Designing a minibinder against the ribonuclease VapC

The surface that this binder covers on the bacterial ribonuclease VapC is a patch of leucines and phenylalanines, bordered by charged side chains and exposed loop backbone. The binder has 79 residues in three helices and initially meets the target through the first two. All structures and outcomes here are computer predictions of binding, with nothing measured in a laboratory.

Target sequence: MQARGLIDTGAILALLDADDRWHERCREAFESLRLPLATTPAILAEVFHLLGDHPRDVAATWRFLRSGAVTLLPVTDADSGAMEALMKRYRDRPMDFADATLVHLAEREKLTTILTVDHADFETYRIGKRKRFRVVPTR

Starting binder sequence: MSPYEKAYAKAVEEAKNATSEDDRENAQRSINAYQPLIDRDDYRRRAREELDEEVLRAMRAQRQRVDASWERRTGEPAN

The two are predicted to dock like this:
Amino acid sequence: MQARGLIDTGAILALLDADDRWHERCREAFESLRLPLATTPAILAEVFHLLGDHPRDVAATWRFLRSGAVTLLPVTDADSGAMEALMKRYRDRPMDFADATLVHLAEREKLTTILTVDHADFETYRIGKRKRFRVVPTR
Amino acid sequence: MSPYEKAYAKAVEEAKNATSEDDRENAQRSINAYQPLIDRDDYRRRAREELDEEVLRAMRAQRQRVDASWERRTGEPAN
């Protein structure tokens, strides 16, 4: 099974919350994408931190994450040098670790599409030397 | 019909009409994704409706108290 794109924290939360300002646009973008979308444990840590601990919210989030729409891919010691290099590359516009895992995963898995609400950051980031993300939904 | 319900129905049609295993699998992943999203939207909507009903019940009860107080003071029906 090959991932078809990436998904970040903000997009996951937006899909799960009808009151999120990005809900409709993320839903429409999600409808247009082929599945699964890859993410990382660092992204999930952010999701559950922001979501809080209400059992119904946690359960709904896990049902979505385990539906087959999302595939959780590892980031291990073998990836650590690349992660450090990315955070050094973007030190003037600091890249958080979770974003670094996604940018690295894009290169490692040869993916270009990301479902995100953080257009400013992902329009800035590059995959490898010069490749741009295809950022959805569009602004 | 909610937007996720519309997306679910579209994915069901795509699964029926799929001509490759890739397309069938993609449609099935979408179907499976939309069910928990629909269920969450339904839960939040019902919770909001229950709160609204409690507010309306409280408002009606207050109106009845006001009307009853008026009728005791005046001997006339409230309108």

Each round makes substitutions in the baseline, the best binder so far, and is judged against it.

1. What happens with glutamine in place of Met59, a residue in the binder's third helix with no consistent target contact? The variant comes out ahead in the prediction and becomes the baseline. Gln59 makes no consistent contact either, so the contacts do not explain the gain.

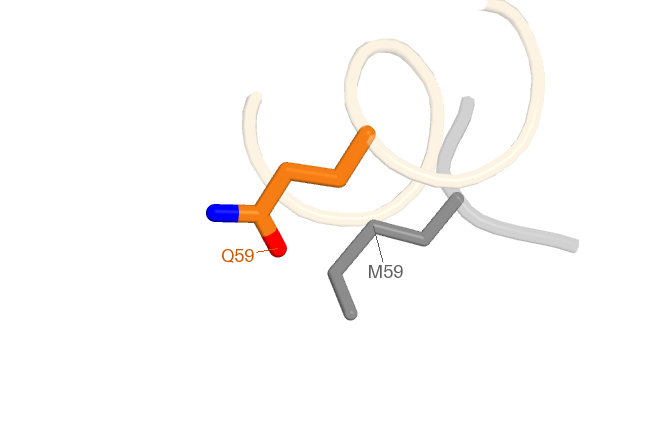
Glutamine in place of Met59, with the old side chain gray and the new one orange; target residues, blue in close-ups, are too distant to appear here. Dashes in these pictures mark polar contacts in a single prediction; the text follows the consensus of the predictions, so the two can differ.

2. How does the binder fare with lysine in place of Leu37, which rests against target Leu16 and Phe64 from the second helix? It ranks far lower, and leucine stays. The model finds no reliable binding arrangement, probably because burying a charge among these nonpolar side chains strips it of water without offering a partner.

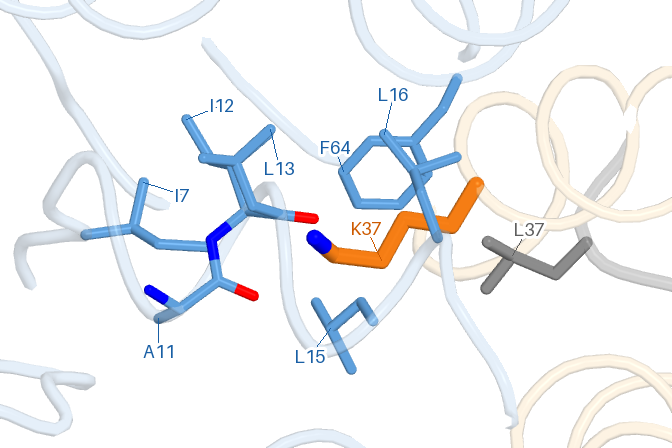
Lysine in place of Leu37, overlaid on the earlier pose near target Leu15, Leu16 and Phe64.

3. Binder Gln35, in the second helix, only grazes target Arg63, so what does glutamate in its place do? Predicted affinity is about the same, and the baseline stands. Glu35 also just brushes the arginine, suggesting that an opposite charge adds little without a close approach.

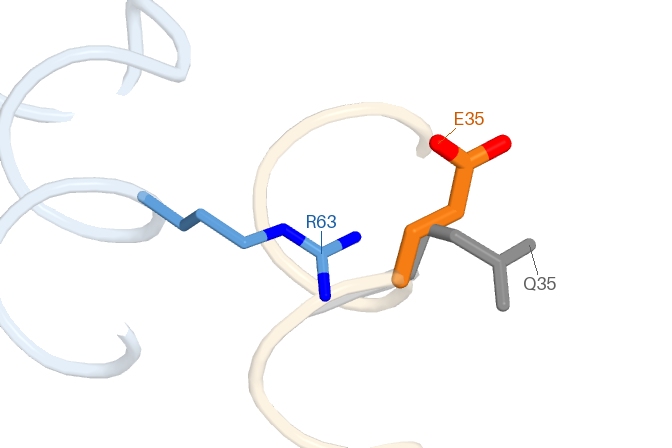
Glutamate in place of Gln35, beside target Arg63.

4. What follows from leucine in place of Pro36, a second-helix residue lying against target Arg63 and Phe64? The predicted effect is strongly negative, so proline remains. Leucine touches target Arg63 and Ser67 but not Phe64, and binder Asp39 loses its salt bridge to that arginine. Although leucine usually suits a helix better, the compact proline ring seems to fit this spot more closely.

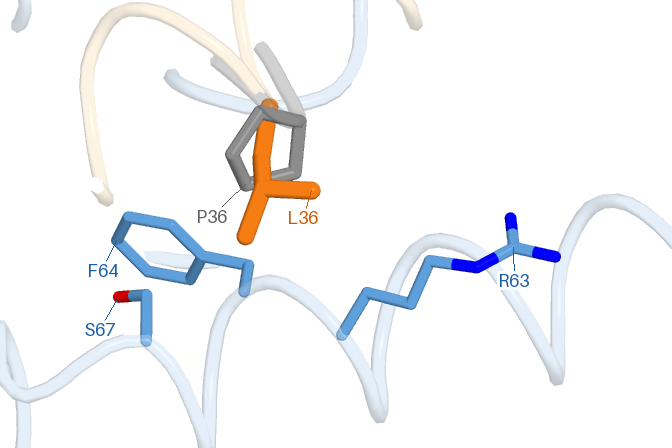
Leucine in place of binder Pro36, with target Arg63, Phe64 and Ser67.

5. Does phenylalanine in place of Tyr43, which leans on target Arg56 from the second helix, make a difference? The two designs rank about level, and tyrosine is kept. Phenylalanine makes the same contact, so the tyrosine hydroxyl appears to contribute little.

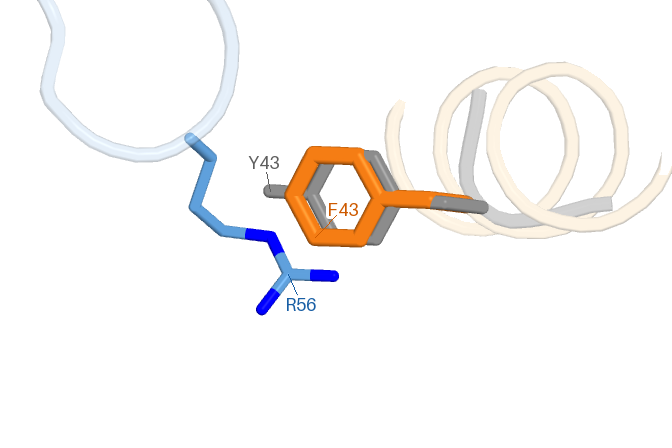
Phenylalanine in place of Tyr43, next to target Arg56.

6. What comes of two second-helix substitutions together, glutamine in place of Ser30 and glutamine in place of Arg40? The serine scarcely reaches target Leu35, while the arginine contacts target Leu16 and Ala60, hydrogen bonds to the Leu16 backbone and forms a salt bridge with Asp57. Predicted affinity increases, and both substitutions enter the baseline. Gln30 settles against Leu35, and Gln40 still touches Leu16 and Ala60 while hydrogen bonding to Asp57. Binder Leu37 also gains contact with target Leu15, and binder Arg44 presses against target Asp17 and pairs with Asp57. A closer fit along the helix may be responsible, but neither substitution can be credited alone.

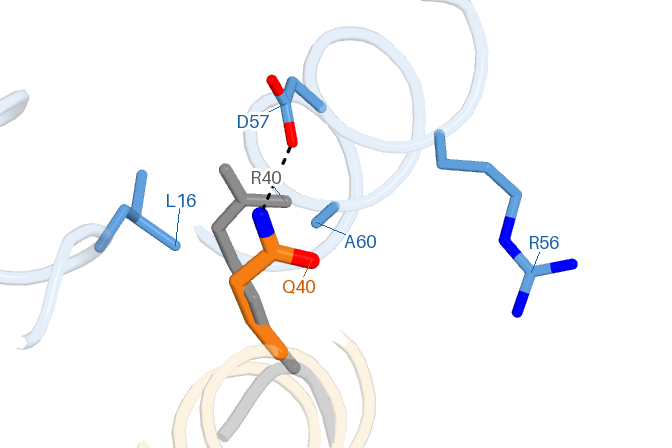
Glutamine in place of Arg40, among target Leu16, Arg56, Asp57 and Ala60.

7. What about arginine in place of Tyr43, the binder ring that lies on target Arg56? The predicted effect is neutral, leaving the baseline as it is. Arg43 keeps that contact and adds a salt bridge to target Asp57, while binder Gln40 gains a hydrogen bond to the backbone of target Leu16. The cost of shedding water, or of sitting beside another arginine, may cancel these gains.

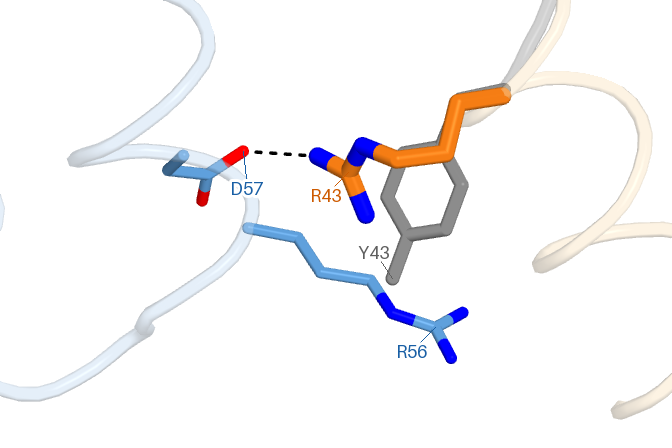
Arginine in place of Tyr43, with target Arg56 and Asp57.

8. How does the interface respond to arginine in place of Ala33, whose methyl group meets target Phe30 from the second helix? The design comes out far behind in the prediction and is dropped. No dependable bound structure emerges. The likely reason is that a long, charged side chain has no room where the helix runs close to a nonpolar surface.

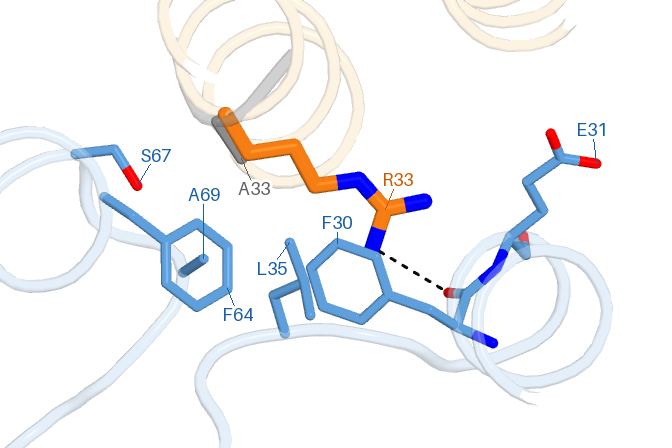
Arginine in place of Ala33, with target residues including Phe30, Leu35 and Phe64.

9. What does glutamine in place of Arg29 do? This second-helix arginine stretches across target Met1, Leu35, Pro36 and Gly68 and hydrogen bonds to the Gly68 backbone. Predicted affinity is lower, so arginine stays. Glutamine retains only the Met1 and Leu35 contacts, and is probably too short to reach the backbone partner.

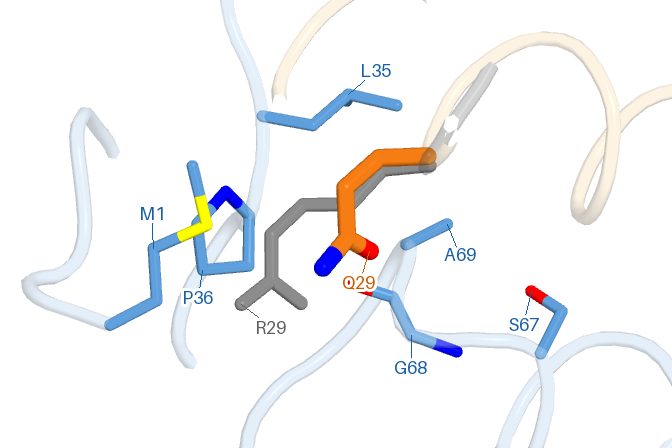
Glutamine in place of Arg29, near target Met1, Leu35, Pro36 and Gly68.

10. And if glutamine in place of Arg29 is joined by lysine in place of Asp22? The arginine spans the same target loops as before, while the aspartate, early in the second helix, forms salt bridges with target Arg4 and Arg34 and bonds to Arg34 through its own backbone. Predicted affinity decreases sharply, and neither substitution is kept. Lys22 hardly meets Arg34, and Gln29 holds only target Leu35. The drop exceeds that for Gln29 alone, which suggests an added penalty for placing a positive charge beside the target's arginines.

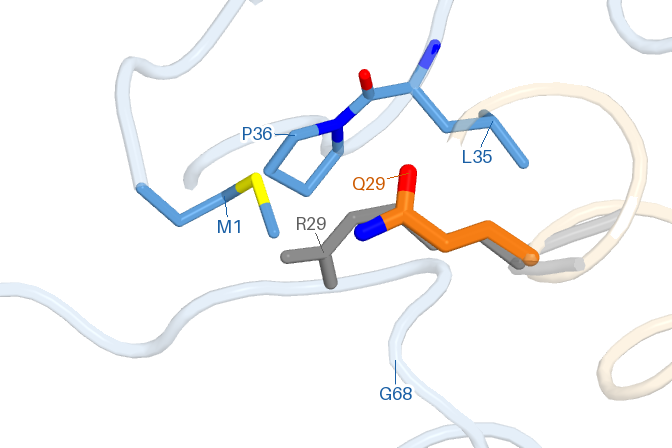
Glutamine in place of Arg29, one of this round's substitutions, with target Met1, Leu35, Pro36 and Gly68.

11. Where does leucine in place of Tyr34, a second-helix residue touching target Phe30 and Glu31, leave the design? Its rank is essentially unchanged, and the baseline keeps tyrosine. Leucine merely skims Phe30, and binder Arg29 no longer rests against target Gly68. However, binder Gln30 gains hydrogen bonds to the backbone of target Phe30 and Leu33, and binder Ala33 reaches target Phe64. The gains and losses plausibly balance.

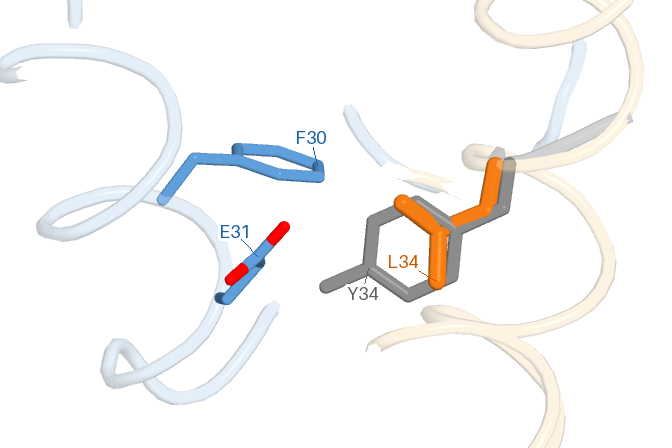
Leucine in place of Tyr34, beside target Phe30 and Glu31.

12. What is the effect of lysine in place of both Arg29, which reaches across target Leu35 and Pro36 to Gly68, and Ala33, which sits on target Phe30? The variant ranks far lower and is set aside. The model cannot place it on the target with any certainty. The resemblance to round 8 suggests that binder position 33 rejects long, charged side chains, though the loss of Arg29 may contribute too.

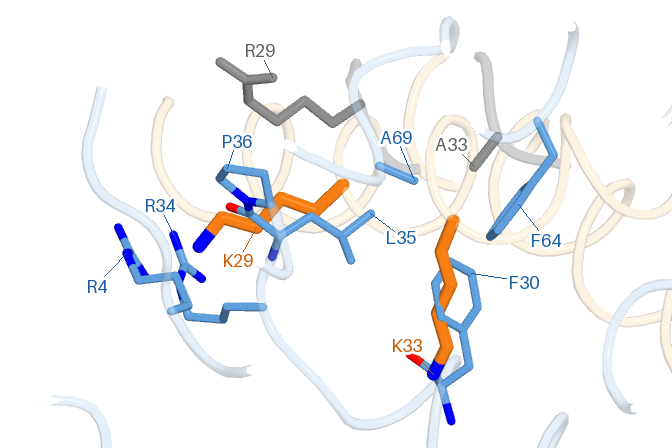
Lysines in place of Arg29 and Ala33, overlaid on the earlier pose near target Phe30, Leu35, Pro36 and Phe64.

13. How does glutamine in place of Arg29 fare alongside leucine in place of Arg44? Arg29 bonds to the backbone of target Gly68, and Arg44, later in the second helix, forms salt bridges with target Asp17 and Asp57. The predicted effect is negative, and both arginines stay. Gln29 again touches only target Met1 and Leu35, while Leu44 makes glancing contact with target Leu16, Asp17 and Ala18. Because Gln29 alone gives a similar outcome, any separate cost of losing the salt bridges is unclear.

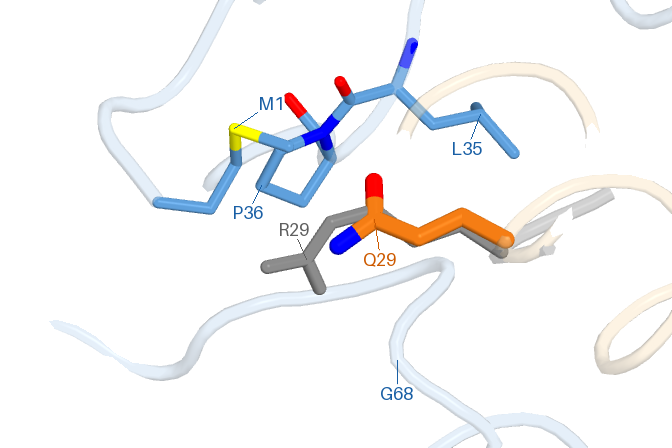
Glutamine in place of Arg29 in this paired variant, with target Met1, Leu35, Pro36 and Gly68.

14. What changes with isoleucine in place of Ala7, which contacts target Glu31 from the first helix? The design comes out behind in the prediction, so alanine remains. Isoleucine still touches Glu31, but binder Tyr34 no longer does. The bulkier, branched side chain may crowd this edge of the interface.

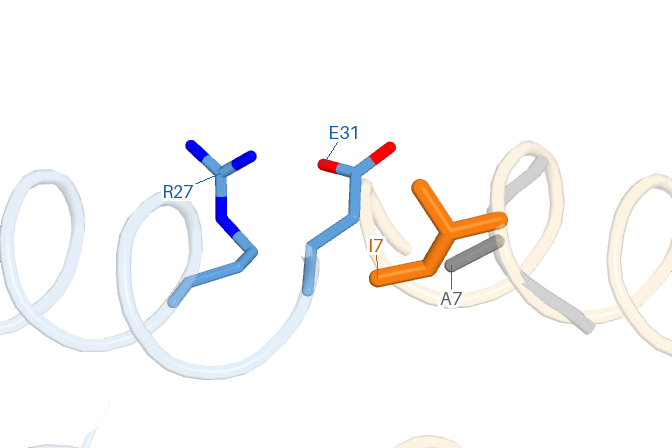
Isoleucine in place of Ala7, near target Arg27 and Glu31.

15. What results from asparagine in place of Tyr4, a first-helix residue that lies against target His23 and Arg27 and hydrogen bonds to the backbone of target Leu15? Predicted affinity is higher, and Asn4 joins the baseline. It keeps only the Arg27 contact, while binder Arg29 loses target Met1 and binder Tyr34 loses target Glu31. The third helix gains contacts, however: binder Ala58 meets target His54, binder Gln62 meets target Leu51, and binder Arg63 pairs with target Asp17. Removing the large ring may let the binder settle with that helix nearer the target.

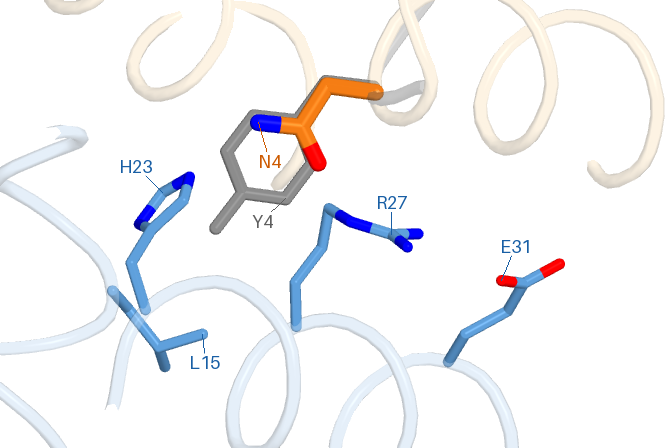
Asparagine in place of Tyr4, with target Leu15, His23, Arg27 and Glu31.

16. What happens with arginine in place of Tyr43 together with tyrosine in place of Trp70? Tyr43 rests on target Arg56, and Trp70, in the third helix, lightly brushes target Arg21, Trp22 and Val117. The variant ranks far lower, and the baseline holds. Arg43 keeps Arg56 and again pairs with target Asp57, and binder Gln30 and Gln40 gain hydrogen bonds to the target backbone. Tyr70 has no lasting contact, though, and the third-helix contacts gained in round 15 disappear. Since Arg43 is neutral on an earlier baseline, the tryptophan may help position that helix, but its substitution is not tested alone.

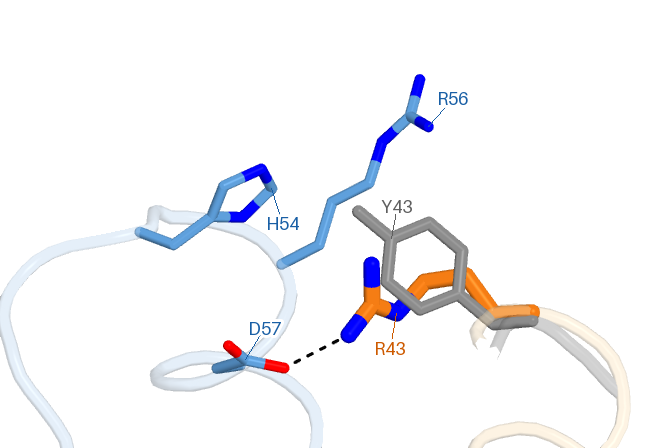
Arginine in place of Tyr43, near target His54, Arg56 and Asp57.

The best design is the baseline from round 15, carrying asparagine in place of Tyr4 and glutamine in place of Ser30, Arg40 and Met59. It ranks far higher than the starting binder, and its interface is predicted with confidence.

Final binder sequence: MSPNEKAYAKAVEEAKNATSEDDRENAQRQINAYQPLIDQDDYRRRAREELDEEVLRAQRAQRQRVDASWERRTGEPAN

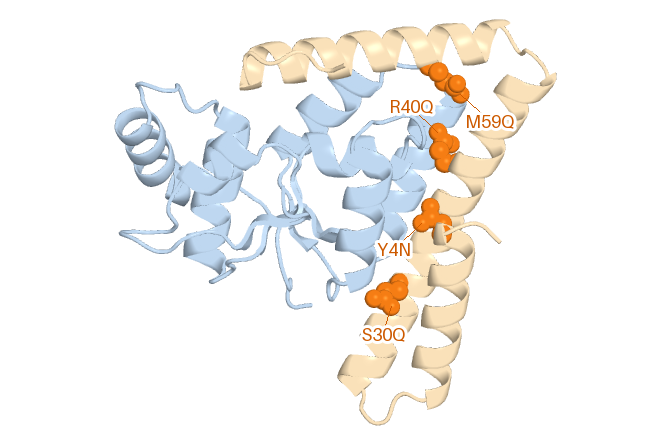
The final complex, with the target pale blue, the binder pale orange and the side chains that differ from the start as orange spheres.

The predictions favor a second helix that fits closely over the target's nonpolar patch of Leu15, Leu16, Phe30 and Phe64. On the binder, this means a small Ala33, a compact Pro36 and a hydrophobic Leu37. Nearby, they favor the long Arg29, reaching the backbone of target Gly68, and the acidic Asp22, facing target Arg4 and Arg34. Glutamines at binder positions 30 and 40 are favored as a pair, and Gln59 helps for no evident reason.

In the first helix, the predictions prefer the smaller residues tried, Asn4 and Ala7. The final model also engages the third helix, with binder Arg63 pairing with target Asp17 and Asp20, and binder Arg73 with target Asp96, Asp99, Asp118 and Asp121, although no round tests these arginines. Binder positions 34, 35 and 43 tolerate the single substitutions tried, without benefit. The predictions argue against long, positively charged side chains in the nonpolar center, leucine at position 36 and glutamine at 29, and probably against reversing the charge at 22 or giving up Trp70.